The surface that this nanobody covers on its target, an HTH hxlR-type domain-containing protein, spans parts of two helices, a pair of strands and the loops beside them. It mixes acidic side chains with arginines, nonpolar patches and exposed backbone. All structures and binding effects described here are computed, not measured, and may be mistaken.

Target sequence: MEKVKTESFVLCPKFEKSFSILGKKWNGLIIDVLLERGPQRFGELKEKIPMLSDRVLVERLKELEAEGIITKAVRCGEGNRLEYFLTEKGEDLQLAMEQIQHWAEKWVKDEECS

Starting nanobody: QVKLEESGGGLVQAGGSLRLSCAASGSGIKLSAMGWFRQAPGKEREFVADISMHRGLTYYADSVKGRFTIYRDNYKNTVYLQMNSLKPEDTAVYYCNAISLDTGEAYWGQGTQVTVSS

Co-folded model of the target and the binder:
């Protein structure tokens, strides 16, 4: 079936879905912490993103898990330590996140950071 | 079930090196990560290093960064921990750990003793 908008912009549905995830406040930062520091307990994520409330963190972790980007594991060696870590889908965001960080280092000035 | 077999521990003088190995076996193994924890006498088990099985991303405890290196072999079912510039504080039983890709369940090896003499 031919597209009805042959000369106009057509938003890619997969890209739109990706930004419904990555465009939510905090999701990119949570993913970045997991890429940089590996598996994290809930409290460790809070420590690294101190502006993030417990309620919002719970909601975002549930969303990221539902999207298959993160999962959780219990490591019995430290009692019932529940940690969050990236799935293969989540790990594949590594290069995208690096490019965003490169862009930020080039264009975002120190005085713009509060 | 996943079975983990560690090797490579021993006695070494401070400043020396050791390489630990951990081989994972089991029918239909799908692992998301493998790594190392350690436990010194009278202390809780602590994280040392992890490697992700998909992209090979590595993570280290602050106390070992720059001295220890985790890596895996060509078949991705054996991981190694190269331990350089060893200190007496590194003395511990080192445990291999693996995380199931499908369930998030953790598997543990039996441990291998590392002793660093001053």
């Amino acid at each position: 079936m031919e597209k009805v908008k042959t000369e106009s912009f057509v938003l890619c549905p997969k890209f739109e879905k990706s930004f419904s995830i990555l465009g939510k406040k905090w999701n990119g930062l949570i993913i970045d912490v997991l890429l940089e520091r590996g598996p994290q307990r809930f409290g460790e994520l809070k420590e690294k993103i101190p502006m993030l409330s417990d309620r919002v963190l719970v909601e975002r972790l549930k969303e990221l898990e539902a999207e298959g980007i993160i999962t959780k594991a219990v490591r019995c060696g430290e009692g019932n330590r529940l940690e969050y870590f990236l799935t293969e889908k989540g790990e594949d965001l590594q290069l995208a996140m690096e490019q965003i960080q490169h862009w930020a280092e080039k264009w975002v000035k120190d005085e713009e950071c509060s | 079930q996943v079975k983990l077999e560690e090797s490579g521990g021993g006695l070494v003088q401070a400043g020396g090196s050791l390489r630990l190995s951990c081989a994972a076996s089991g029918s239909g193994i799908k692992l998301s990560a493998m790594g190392w924890f350690r436990q010194a006498p009278g202390k809780e088990r602590e994280f040392v290093a992890d490697i992700s099985m998909h992209r090979g991303l590595t993570y280290y405890a602050d106390s070992v960064k720059g001295r220890f290196t985790i890596y895996r072999d060509n078949y991705k079912n054996t991981v190694y921990l190269q331990m350089n510039s060893l200190k007496p504080e590194d003395t511990a039983v080192y445990y291999c750990n693996a995380i199931s890709l499908d369930t998030g369940e953790a598997y543990w090896g039996q441990g291998t003793q590392v002793t660093v003499s001053s």

Numbering is sequential along each chain and follows no antibody scheme. At the outset, the binder's CDR2 lies against the target's helical E91, D92 and Q94 and its L35–G38 segment, while CDR3 and the framework gather around target R75. Mutations are always in the binder, and each trial modifies the best design so far, the incumbent.

## Trial 1: S32I, R55E and A106N

The S32I, R55E, A106N variant is predicted to lose affinity. In the incumbent, R55 of CDR2 forms a salt bridge with target D92 and a hydrogen bond to Q94, whereas S32 and A106 only graze the target. Glutamate would bring negative charge to an acidic helix, a plausible cause, but the variant cannot be placed reliably and no mutation is isolated.

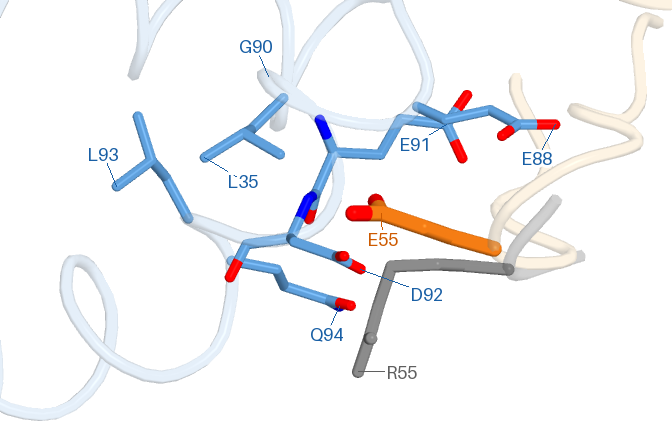
R55E near target E91, D92 and Q94, overlaid on the earlier pose, with the old side chain gray, the new one orange and target residues blue. Here and below, any dashes link polar atoms that lie close in one sampled model; a bond that most other predictions lack is treated as absent in the text.

## Trial 2: A106P

Per the model, A106P moves binding downward. This CDR3 alanine lightly touches target V74 and R75, and the variant's pose is uncertain. The contacts offer no explanation, although proline could distort the binder's backbone.

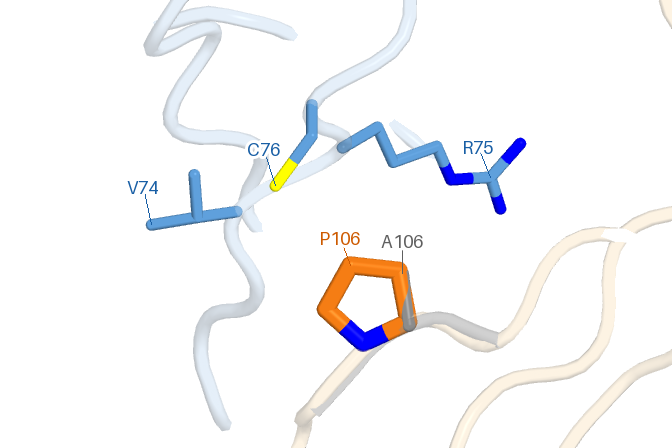
A106P near target V74, R75 and C76, overlaid on the earlier pose.

## Trial 3: Y59L

Y59L is harmful to predicted binding and leaves no dependable pose. The CDR2 tyrosine lies along target L35 through G38 and hydrogen-bonds to the L35 backbone. Leucine has neither the broad ring nor the hydroxyl, which probably accounts for the loss.

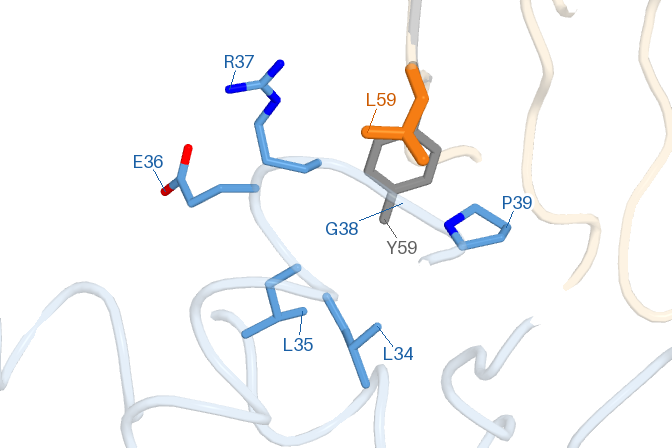
Y59L beside target L35 through G38, overlaid on the earlier pose.

## Trial 4: H54F, R55G and G104L

Given H54F, R55G and G104L, the model expects diminished binding. Binder H54 rests against target E88, E91 and D92 and hydrogen-bonds to D92. Phenylalanine cannot make that bond, and glycine at 55 removes the salt bridge; G104 in CDR3 has little contact to lose. Stripping polar partners from the acidic helix may be responsible, though the pose is unresolved.

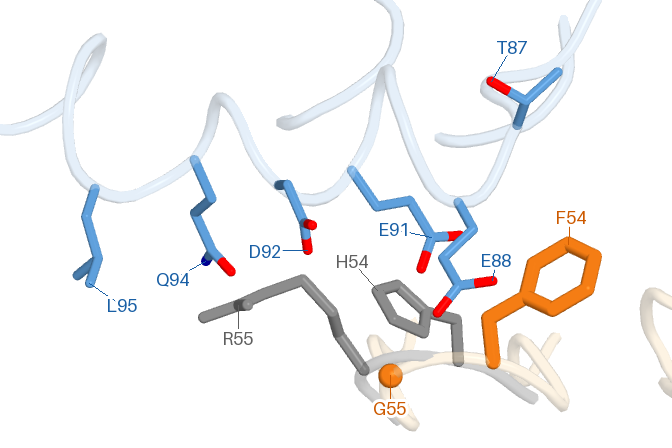
H54F and R55G near target E88, E91, D92 and Q94.

## Trial 5: L57F

When L57F enters the incumbent, predicted binding declines. The CDR2 leucine sits against target E91. A rigid aromatic ring may fit poorly there, but no trustworthy pose is available to show a clash.

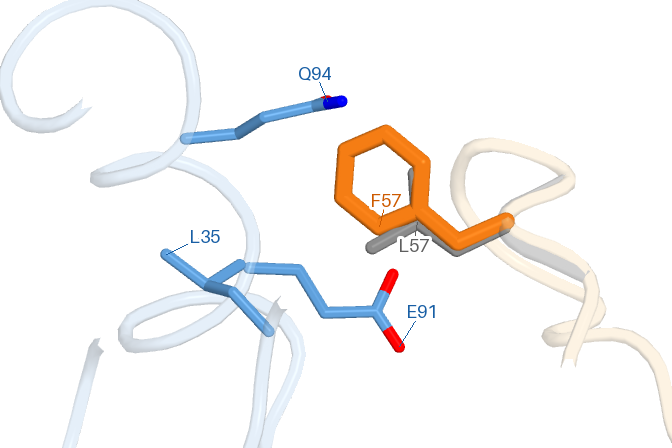
L57F near target L35, E91 and Q94, overlaid on the earlier pose.

## Trial 6: H54N, Y59N and G104M

The H54N, Y59N, G104M variant is expected to lose affinity, and its placement is doubtful. Asparagine can hydrogen-bond, but it is shorter than either ring it replaces and may not reach target D92 or the L35 backbone. Methionine adds bulk near the target's K72–V74 strand. These effects cannot be separated.

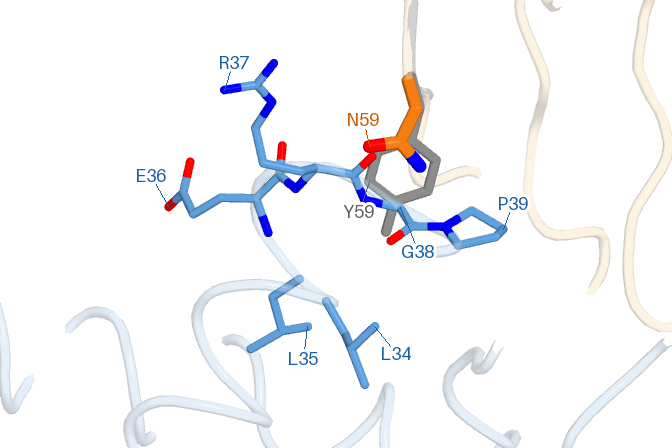
Y59N beside target L35 through G38, overlaid on the earlier pose.

## Trial 7: N97V

After N97V, modelled binding falls. N97, at the base of CDR3, only brushes target R75, and the variant has no settled pose. Valine removes a polar group near that arginine, but so marginal a contact does not explain the result.

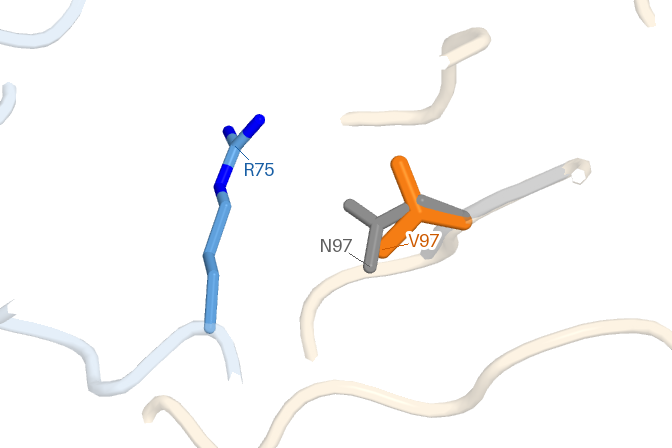
N97V near target R75, overlaid on the earlier pose.

## Trial 8: S32L, Y59M and I99V

Together, S32L, Y59M and I99V are predicted to harm binding. Leucine enlarges a CDR1 residue near target F85, methionine gives up the tyrosine's ring and hydroxyl, and valine shortens a CDR3 side chain that contacts target A73, R75 and F85. The pose is unreliable, and this trial cannot apportion the loss.

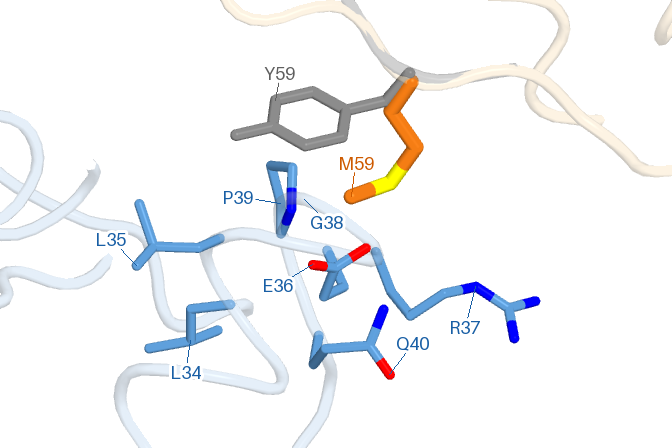
Y59M beside target L35 through G38, overlaid on the earlier pose.

## Trial 9: S32L

Given S32L alone, the model expects greatly improved binding. Where serine merely skims target F85, leucine settles against both F85 and T87, probably burying nonpolar surface that serine leaves open. This points to Y59M, I99V or both as the difficulty in trial 8. The S32L variant becomes the incumbent.

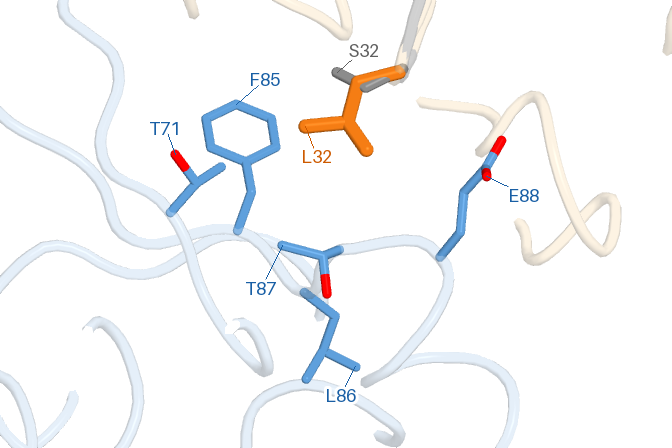
S32L near target F85 and T87.

## Trial 10: Y59N

When Y59N is introduced by itself, predicted binding declines sharply, and no credible pose remains. As with leucine, the likely cost is the ring's coverage of target L35 through G38 and the hydroxyl's bond to the backbone. A small polar side chain appears to be no substitute.

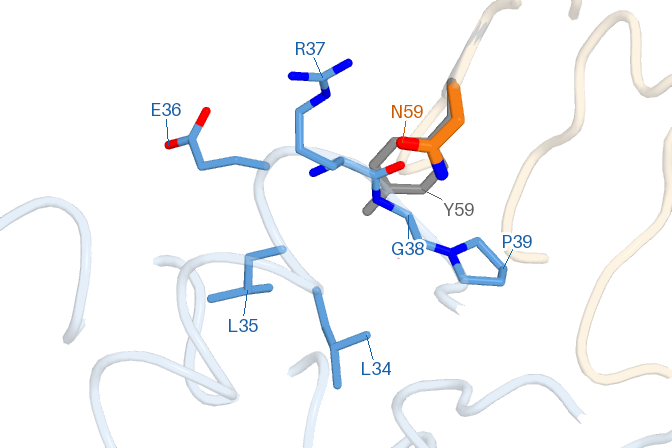
Y59N against target L35 through G38, overlaid on the earlier pose.

## Trial 11: D50Y, S52Y and G104N

The D50Y, S52Y, G104N variant is predicted to gain affinity. In CDR2, position 50 trades a salt bridge with target R75 for ring contact with P39, R75 and F85. Position 52 exchanges a hydrogen bond to target E91 for one to the L86 backbone, and lies against F85, L86 and E91. N104 hydrogen-bonds to target T71, and framework W108 to the R75 backbone, while binder N97 loses a bond to R75. Broader coverage around F85 plausibly outweighs the lost polar contacts, though no single mutation can be credited. All three are carried forward.

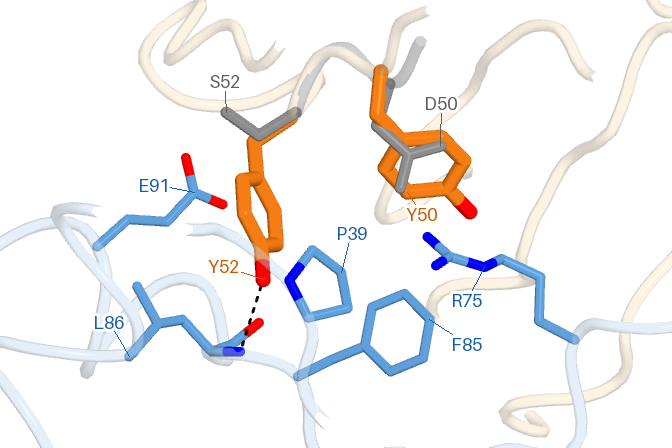
S52Y and D50Y near target P39, R75, F85, L86 and E91.

## Trial 12: R55K, I99M and N104T

With R55K, I99M and N104T, the model moves binding downward. Lysine retains contact with target E91 but loses the D92 salt bridge and the Q94 hydrogen bond, suggesting that charge alone cannot replace arginine's reach and branched head. M99 loses target A73, T104 drops the bond to T71, and binder Y52 leaves F85. Any of these may contribute.

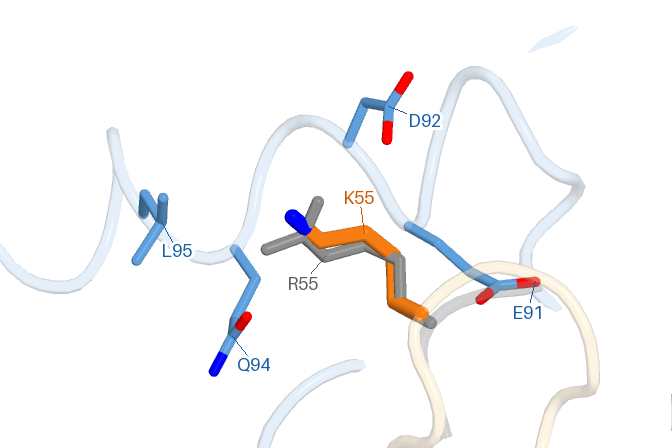
R55K near target E91, D92 and Q94.

## Trial 13: L57E

L57E is strongly harmful to predicted binding. Leucine contacts target E91 and Q94; glutamate keeps only Q94, to which it hydrogen-bonds. Meanwhile binder R55 loses its own bond to Q94 and its packing against D92. The new carboxylate probably both repels E91 and disturbs the neighbouring arginine, so the added hydrogen bond comes at a net cost.

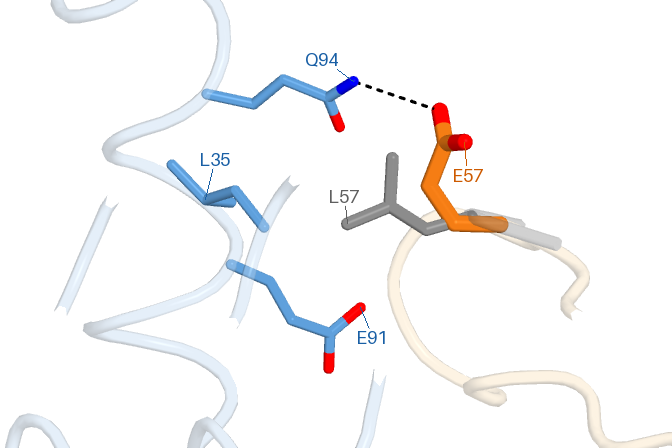
L57E near target L35, E91 and Q94.

## Trial 14: Y50H, L101Y and E105Q

Given Y50H, L101Y and E105Q, the model expects improved binding. Histidine preserves contact with target P39 and F85 and hydrogen-bonds to R75. In CDR3, Y101 replaces leucine's contact with target E88 by lying against T87 and bonding to the E88 backbone. Q105 removes a charge but scarcely meets the target.

Elsewhere, binder K30 forms a salt bridge with E88, and the backbones of N104 and A106 pair with that of target V74. Binder L32 and Y52 ease away from F85, and L57 from E91. The new polar contacts may explain the gain, which belongs to the mutations jointly. This variant becomes the incumbent.

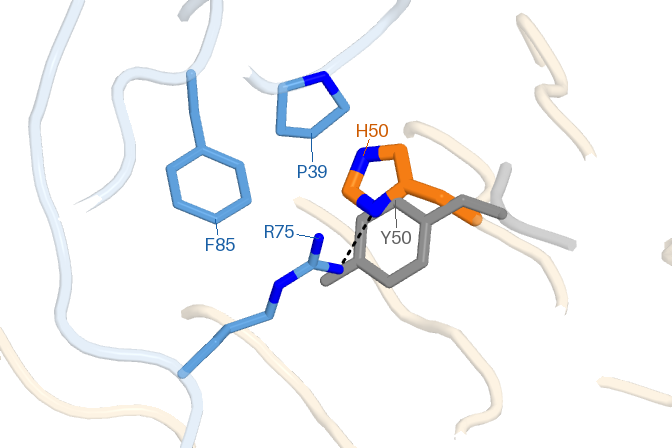
Y50H near target P39, R75 and F85.

## Trial 15: K30N, H50L and N104P

When K30N, H50L and N104P are introduced, predicted binding holds roughly steady. N30 loses the salt bridge to target E88. L50 keeps P39 and F85 but cannot hydrogen-bond to R75, and P104 preserves the backbone bond to V74. Renewed contact of binder L32 and Y52 with F85, and of framework F47 with R75, may compensate. The incumbent stays.

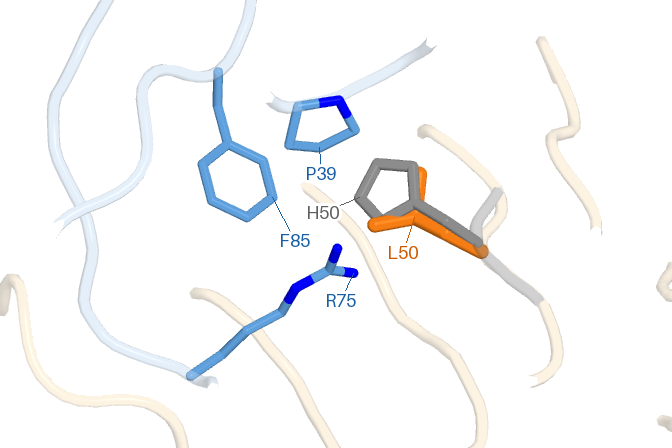
H50L near target P39, R75 and F85.

## Trial 16: H50D

The H50D variant is expected to keep about the incumbent's affinity. Aspartate restores the salt bridge with target R75 and gives up P39 and F85, which binder Y52 now covers. CDR3 loses its hydrogen bonds to the V74 and E88 backbones. Gains and losses apparently balance, suggesting that position 50 can serve through either charge or packing. Histidine is retained.

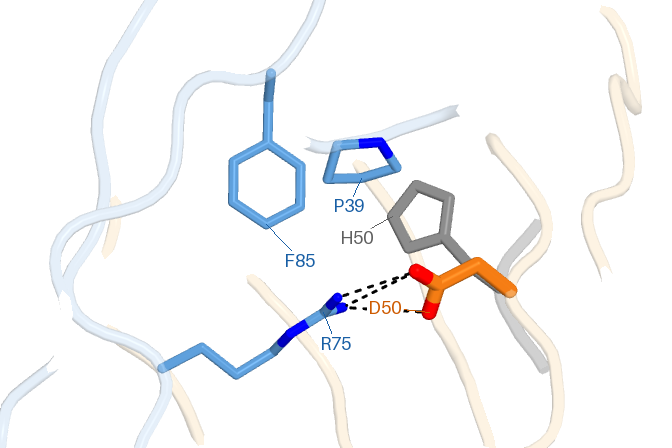
H50D near target P39, R75 and F85.

## Trial 17: Y52N

Per the model, binding after Y52N drops. Asparagine still touches target E91 but loses both the packing against L86 and the bond to its backbone, while binder L32 and Y101 slip off T87. The tyrosine's length probably lets it bridge the target's strand and helix, supporting a role for it in the gain of trial 11.

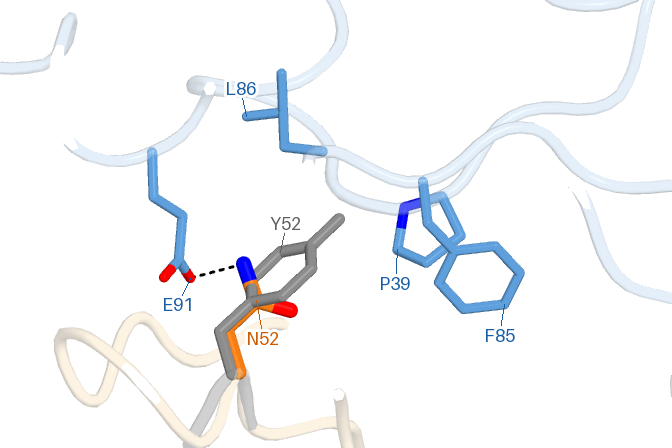
Y52N near target F85, L86 and E91.

## Trial 18: L32H, R55S and L57Y

In combination, L32H, R55S and L57Y are very harmful to predicted binding. H32 trades contact with target T87 for a hydrogen bond to the L86 backbone. S55 bonds to E91 but no longer engages D92 or Q94, and Y57 rests against Q94, which leucine only grazes. The new contacts seem not to repay the lost salt bridge and nonpolar packing, although the individual costs are unknown.

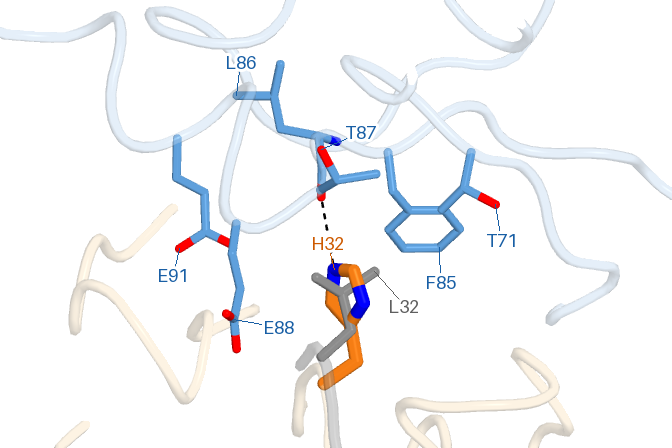
L32H near target F85, L86 and T87.

## What the target asks of a binder

The best design overall comes from trial 14 and differs from the start by S32L, D50H, S52Y, L101Y, G104N and E105Q. It is predicted to bind far better than the starting nanobody, with a confidently modelled interface.

Final nanobody: QVKLEESGGGLVQAGGSLRLSCAASGSGIKLLAMGWFRQAPGKEREFVAHIYMHRGLTYYADSVKGRFTIYRDNYKNTVYLQMNSLKPEDTAVYYCNAISYDTNQAYWGQGTQVTVSS

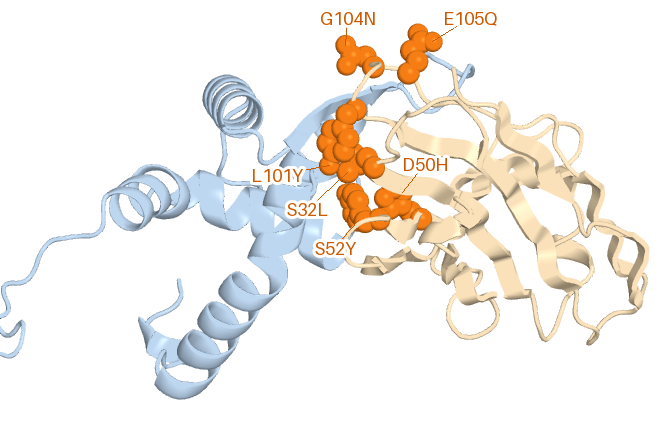
The final complex, with the target pale blue, the binder pale orange and side chains that differ from the start as orange spheres.

The predictions most clearly favor leucine at binder position 32, beside target F85 and T87, and tyrosines at 52 and 59, which combine broad packing with hydrogen bonds to the target's L86 and L35 backbones. Against the acidic helix they favor H54 and R55, although these are changed only alongside other residues. In CDR3, I99 covers target A73, R75 and F85, Y101 meets T87 and E88, and the backbone at 104 and 106 pairs with V74. Framework F37 and W108 flank target R75.

Position 50 appears permissive, accepting histidine, aspartate or, with accompanying changes, leucine. The predictions argue against shrinking either CDR2 tyrosine, replacing L57 with an acidic or aromatic residue, and placing valine at 97 or proline at 106.